Shaping a nanobody against a fungal DUF6741 protein

An arginine ended the target chain, placing a long, positively charged side chain just beyond a β-strand. This was the site a nanobody addressed on a DUF6741 domain-containing protein from Agaricomycetes. All structures and outcomes described here were computed, and none was measured in a laboratory.

Target sequence: MAMSSMSSSGSRRRRHSVVGPPPGVAFDMRSHHSGAAPMDPYRRQSSLVIKLKPKGAYRSGLTIGDAQANVRLSGNDAYSFRDLNADVRGRIAMKIRWAGYPSLTYDIPLDGYGDRVNLQTLARRTARAVVHFLQTNIIPIHWDSVEMLRLEEVSHGTWQPVLAVR

Starting nanobody, numbered sequentially along its chain: EVQLVESGGGLVQPGGSLRLSCAASGYTFYIFSMGWYRQAPGKGREFVAAISKSGSTNYADSVKGRFTISRDNSKNTVYLQMNSLRAEDTAVYYCAALVFRDGTLLYWGQGTQVTVSS

Backbone model:
């Protein structure tokens, strides 16, 4: 059972995540700070961060186009299914959020050899989810200007891409 | 460290115009698309406009034809020209670099208030 991001997978019916959280609640709970917000210096991460770095690149960051073109990644085999907290069927949840729009969550099957994740495949499937997310929310940013900087686990088995527009 | 400082907000009559400015520091200005978001009282932030480093622009449907985003690379500054203002444009306007993490922006300013009232 391989799931491609844009194709009709066997489990696409689950639309519970299409509506996302209530508008504005997560953003408006507090006063905003001027200028740049510093990173939280006490960041207790019980979760792994997955860098998306093309092989030979100076810095992390993988364009949606390069991900779909299956560009080779540094550390392609560095992670296990257990590292990503995959469920019993070898799947993780990929939650995509964009300020001002409802979130969507995608079930992403992991591929690999002997419980090692093929990161290129994960990145490609995540890229397809990002394209679907942008199109479904009618976000006025073309996917070819979007880059995935890294994947971050936000709860057990639920991951999010950090997305930049170039 | 990235700093974004908005200015140019104020009180204006319906049908009026304002020009917002965003002074950007650091290397963010040259790498990422820059944009404007706004937040009305009791509501979430909504996208307004974005401009890429090459000058390509995108707008929310609610502002197309009335608002124009531009940039001046020599001054590291992004502008939002707002024409034909309406009461529903009343909001705090935030300049941002378009980098999204966990449902929020990594780099954005403190905001400038725009109030459209008769």
């Amino acid at each position: 059972m391989a799931m491609s991001s844009m194709s009709s997978s066997g489990s696409r019916r689950r639309r519970h995540s299409v509506v996302g959280p209530p508008p504005g609640v997560a953003f408006d709970m507090r006063s905003h700070h001027s200028g740049a917000a510093p990173m939280d210096p006490y960041r207790r991460q019980s979760s792994l961060v997955i860098k998306l770095k093309p092989k030979g690149a100076y810095r992390s960051g993988l364009t949606i186009g390069d991900a779909q073109a299956n560009v080779r990644l540094s550390g392609n085999d560095a992670y296990s299914f257990r590292d990503l907290n995959a469920d019993v069927r070898g799947r993780i949840a990929m939650k995509i959020r964009w300020a001002g729009y409802p979130s969507l969550t995608y079930d992403i099957p992991l591929d690999g050899y002997g419980d090692r994740v093929n990161l290129q495949t994960l990145a490609r499937r995540t890229a397809r989810a990002v394209v679907h997310f942008l199109q479904t929310n009618i976000i006025p940013i073309h996917w070819d200007s979007v880059e995935m900087l890294r994947l971050e686990e936000v709860s057990h088995g639920t991951w999010q891409p950090v997305l930049a527009v170039r | 460290e990235v700093q974004l400082v908005e200015s140019g907000g104020g009180l204006v009559q319906p049908g009026g115009s304002l020009r917002l400015s965003c002074a950007a520091s650091g290397y963010t200005f040259y790498i990422f698309s820059m944009g404007w978001y706004r937040q009305a009282p009791g509501k979430g932030r909504e996208f307004v406009a974005a401009i890429s480093k090459s000058g390509s622009t995108n707008y929310a449907d609610s502002v197309k034809g009335r608002f124009t985003i531009s940039r001046d690379n020599s001054k590291n500054t992004v502008y939002l020209q707002m024409n034909s203002l309406r009461a529903e444009d009343t909001a705090v306007y935030y300049c941002a670099a378009l980098v999204f993490r966990d449902g929020t922006l990594l780099y954005w300013g403190q905001g400038t208030q725009v109030t459209v009232s008769s």

In the starting model, binder residues S33 and L98 made backbone hydrogen bonds with target V165, and F100 did so with target L163. Binder F32 and V99 rested on target A164, while R101 and D102 formed salt bridges with target E152 and R97, respectively. Each variant mutated the best binder so far, called the working design, and was compared with it.

In the S33T and L98T variant, the predicted interaction with the target was greatly weakened. S33 in CDR1 and L98 in CDR3 had both lain against target V165, and afterward the binder could not be placed reliably. Threonine branches close to the backbone, making it bulkier than serine but shorter and more polar than leucine, so either mutation might have been responsible. Neither was kept.

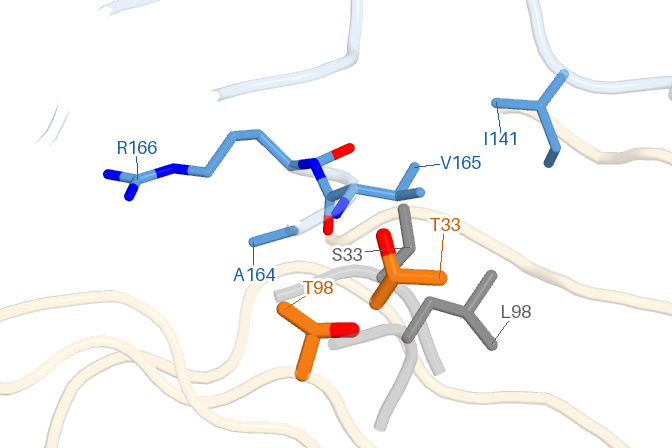
S33T and L98T overlaid on the earlier pose near target A164, V165 and R166, with old side chains gray, new ones orange and target residues blue. Here and below, any dashes link polar atoms that lie close in one sampled model; a bond that most other predictions lack is treated as absent in the text.

The F32L variant was expected to bind far less tightly than the working design. The CDR1 phenylalanine had covered target A164, whereas leucine gave no convincing complex and was dropped. Since both are hydrophobic, the flat shape of the ring probably mattered.

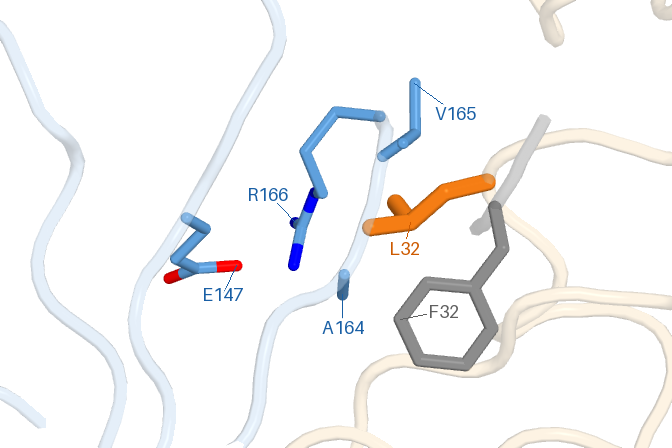
F32L overlaid on the earlier pose near target E147 and A164.

With F32Y, the binder was predicted to grip the target better. Tyrosine kept a ring on target A164, and a shift in pose brought binder I31 against target R59. The added hydroxyl may have suited the charged surroundings of the alanine. This became the working design.

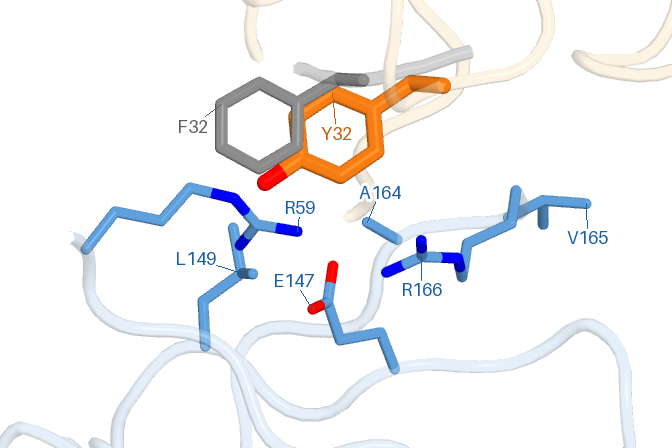
F32Y beside target R59, E147 and A164.

Next, L105V sharply lowered predicted binding and was discarded. This CDR3 leucine had made no consistent contact with the target, yet with valine the binding mode became uncertain. The contacts did not explain the loss.

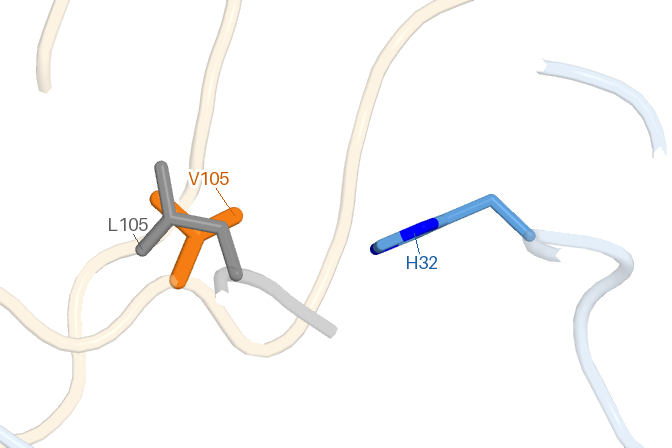
L105V overlaid on the earlier pose near target H32.

In the S52V variant, the modelled interaction was much weaker. S52 in CDR2 had only grazed target R166, and valine left no dependable pose. The loop may have needed a small or polar residue here, and serine stayed.

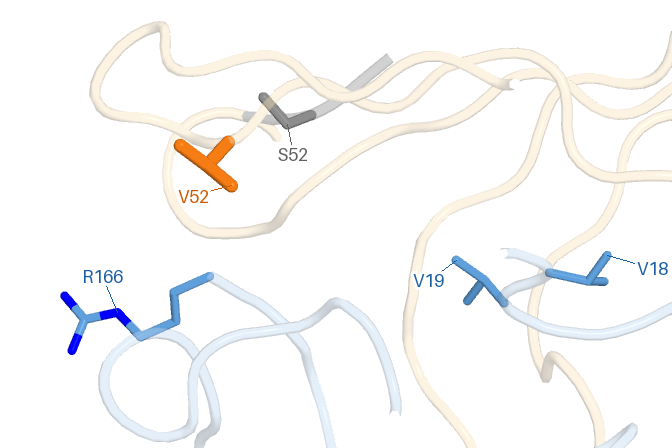
S52V near target V18, V19 and R166.

The F100I variant was expected to bind more tightly than the working design. Like phenylalanine, isoleucine at this CDR3 position leaned on target W98 and made a backbone hydrogen bond with target L163, though the pose moved. The smaller side chain may have fitted more comfortably, but the contacts showed no clear cause. F100I was carried forward.

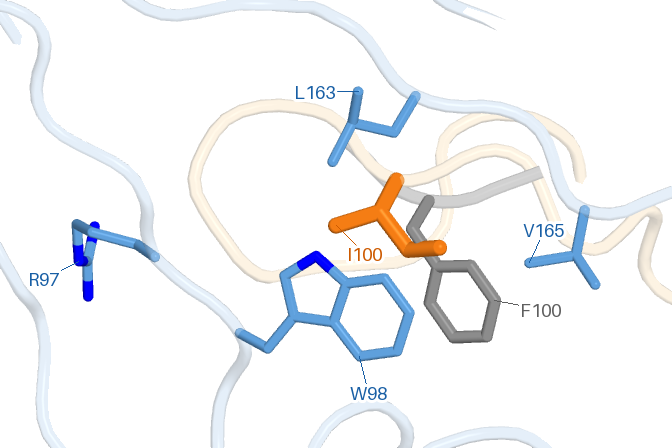
F100I beside target W98 and L163.

With V99T, the binder's computed grip was about the same. Threonine, similar to valine in shape, preserved the CDR3 contact with target A164, and binder Y32 settled against target E147 as the pose adjusted. The extra contact brought no clear advantage, so valine remained.

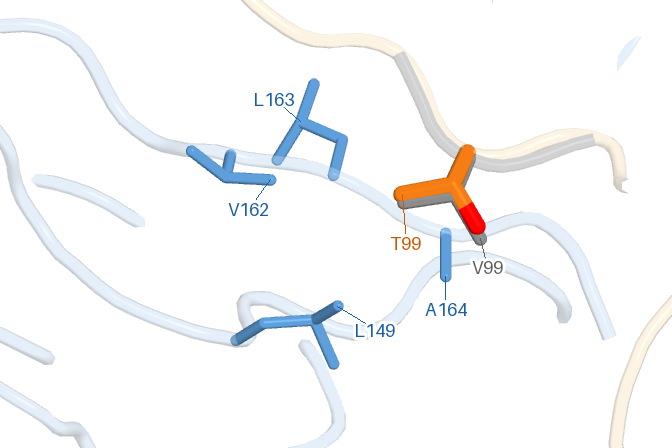
V99T beside target L149, V162 and A164.

The S33D mutation lowered predicted binding severely. Serine had nestled against target V165 and hydrogen-bonded to the backbone there and at R166, while aspartate produced no trustworthy arrangement. A charge so close to the target's backbone was probably hard to accommodate, and the mutation was rejected.

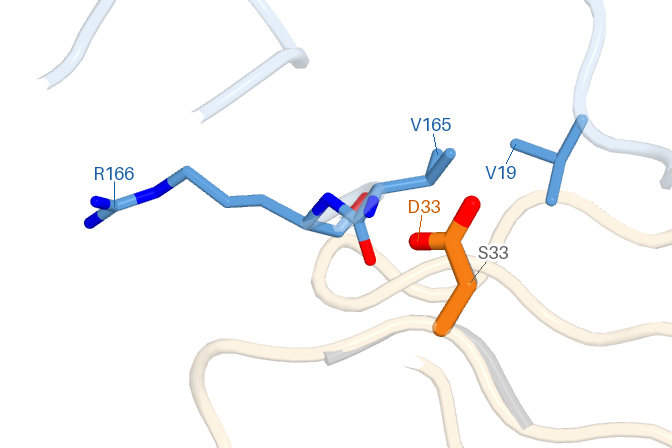
S33D overlaid on the earlier pose near target V165 and R166.

In the Y32H variant, the predicted interaction was preserved. In a shifted pose, histidine covered target A164 as tyrosine had and formed a hydrogen bond with target E147. A smaller, polar ring apparently served equally well, and the working design kept tyrosine.

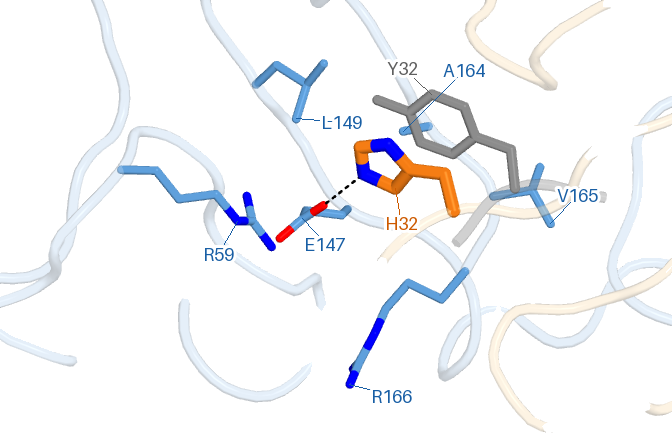
Y32H beside target E147, L149 and A164.

The A50L variant was expected to hold the target more tightly than the working design. Alanine in CDR2 had just brushed target P21, whereas leucine reached P22 as the binder repositioned. Proline rings offer a nonpolar surface, which the longer side chain plausibly used better. A50L joined F32Y and F100I in the working design.

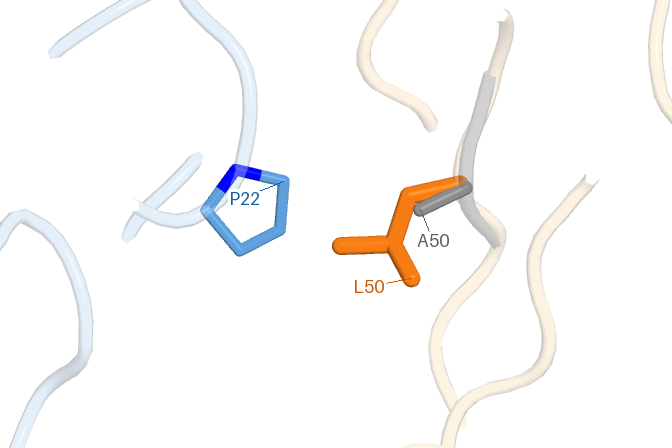
A50L beside target P22, with the old binder overlaid on the new pose.

With Y32P, the modelled grip was far worse. By this stage, binder Y32 hydrogen-bonded to target R59 and E147 and lay against E147, A164 and R166. Proline has no aromatic ring or hydroxyl and restricts the backbone, any of which could explain why no clear complex emerged. It was set aside.

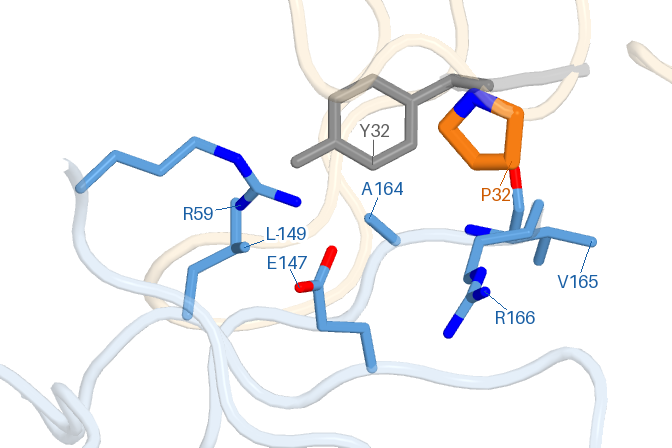
Y32P overlaid on the earlier pose near target R59, E147 and A164.

Together, Y32N and D102G greatly lowered predicted binding, leaving the binder's placement unresolved. Asparagine removed the ring over target A164. Glycine removed the CDR3 carboxylate that had paired with target R97 and hydrogen-bonded to Q160. The two effects could not be separated, and both mutations were dropped.

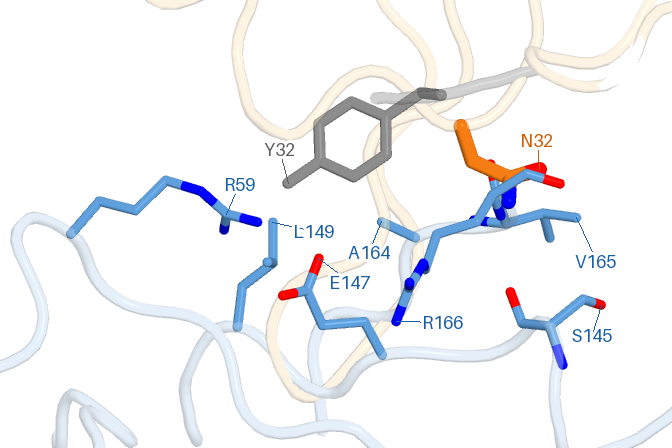
Y32N overlaid on the earlier pose near target E147, A164 and R166.

In the Y32H and L105S variant, the computed interaction was greatly weakened, and no reliable pose remained. Histidine alone had been tolerated in an earlier design, so suspicion fell on L105S, especially after the L105V result. Lacking a stable target contact, this leucine may have supported the shape of CDR3. The working design was unchanged.

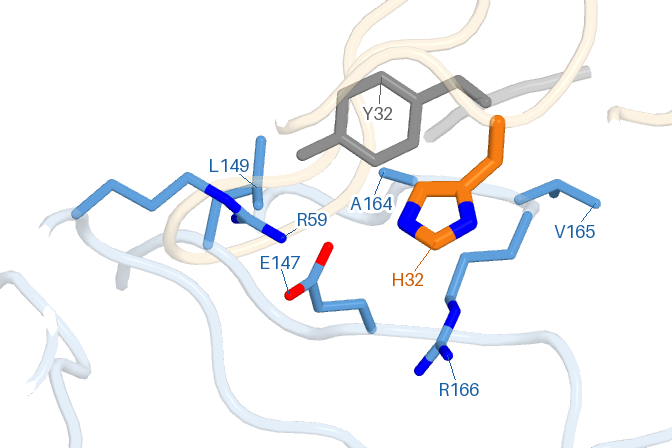
Y32H overlaid on the earlier pose near target R59, E147 and A164.

The T104S variant was expected to bind about as well as the working design. Threonine in CDR3 had skimmed target A99, and serine skimmed target A26 instead, while framework R45 of the binder moved against target F27. The lost methyl group seemed to matter little, and the mutation was not adopted.

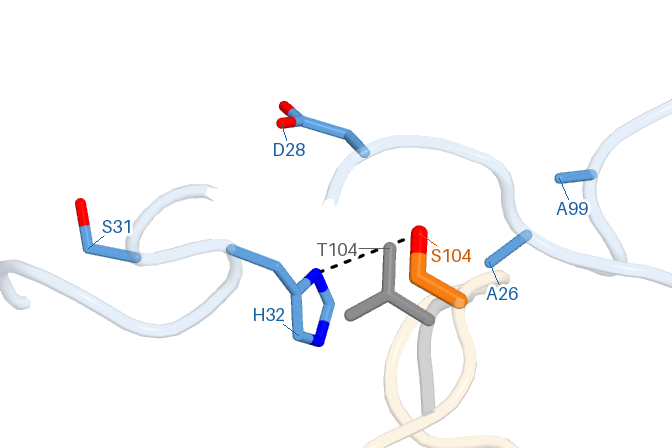
T104S near target A26 and A99.

With Y32L and G103A, the binder was predicted to grip much worse and had no well-defined position on the target. Leucine again removed the ring over target A164, a change that had been costly alone. Binder G103 had made a backbone hydrogen bond with target A99, and alanine may also have strained that part of CDR3, though it was never tested separately. Neither was retained.

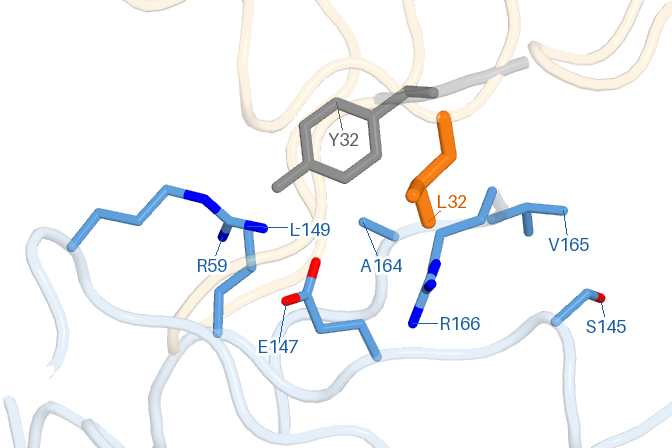
Y32L overlaid on the earlier pose near target E147, L149 and A164.

On its own, S33T kept predicted binding steady. Threonine preserved serine's contacts with target V165 and R166, although binder I31 slipped away from target R59. This pointed to L98T as the likelier problem in the first variant, with the caution that the design had since changed. Serine was kept.

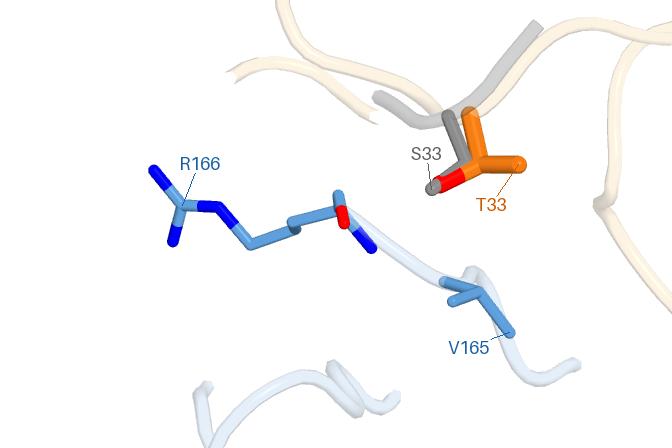
S33T beside target V165 and R166.

In the Y32W and K53E variant, the predicted interaction was strengthened. Tryptophan kept the hydrogen bond to target E147 and the contact with A164, and it reached L149 while giving up R59 and R166. In CDR2, binder K53 had placed a positive charge near target R166. Glutamate instead lay along that arginine, forming a salt bridge and a backbone hydrogen bond. As the pose shifted, binder D102 lost its close packing with target R97 but kept the salt bridge. Both the larger ring and the charge reversal were plausible contributors, and they were carried forward together.

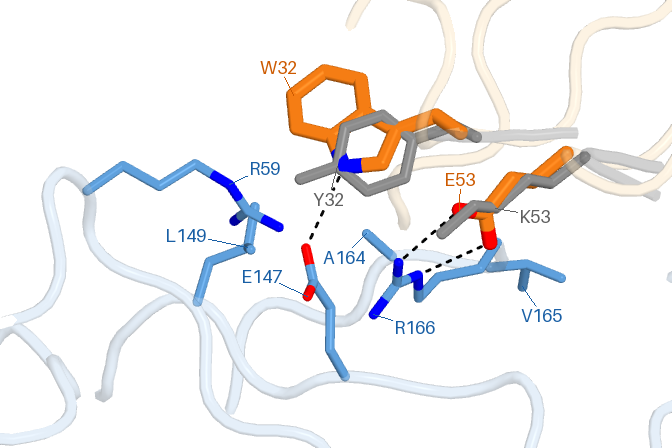
Y32W and K53E beside target E147, L149, A164 and R166.

That variant was the best overall. It differed from the start by F32W, A50L, K53E and F100I, and it was predicted to bind far better, with a confidently modelled interface.

Final nanobody: EVQLVESGGGLVQPGGSLRLSCAASGYTFYIWSMGWYRQAPGKGREFVALISESGSTNYADSVKGRFTISRDNSKNTVYLQMNSLRAEDTAVYYCAALVIRDGTLLYWGQGTQVTVSS

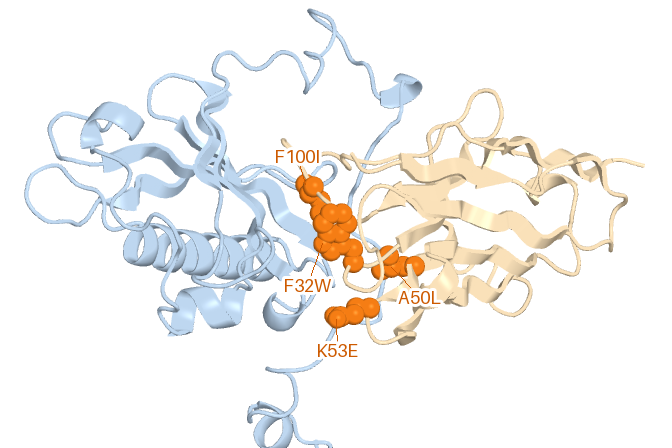
The whole final complex, with the target pale blue, the binder pale orange and side chains that differ from the start as orange spheres.

The predictions favored a binder whose backbone paired with the target's last strand, through positions 33 and 98 at target V165 and position 100 at target L163. Position 33 suited a small, uncharged residue, serine or threonine, with leucine retained at 98 and isoleucine preferred at 100 against target W98. Position 32 called for an aromatic ring over target A164, preferably one able to hydrogen-bond to target E147.

Around this core, the favored design matched charges, pairing binder E53, R101 and D102 with target R166, E152 and R97, respectively. Leucine at 50 helped when introduced, although binder F47 was the residue covering target P22 in the final model. The predictions argued against losing the ring at 32, putting aspartate at 33 or valine at 52, and shortening binder L105, which ended up against target V25. Binder L98, D102 and G103 also seemed safest left alone, though the evidence for them came only from paired mutations.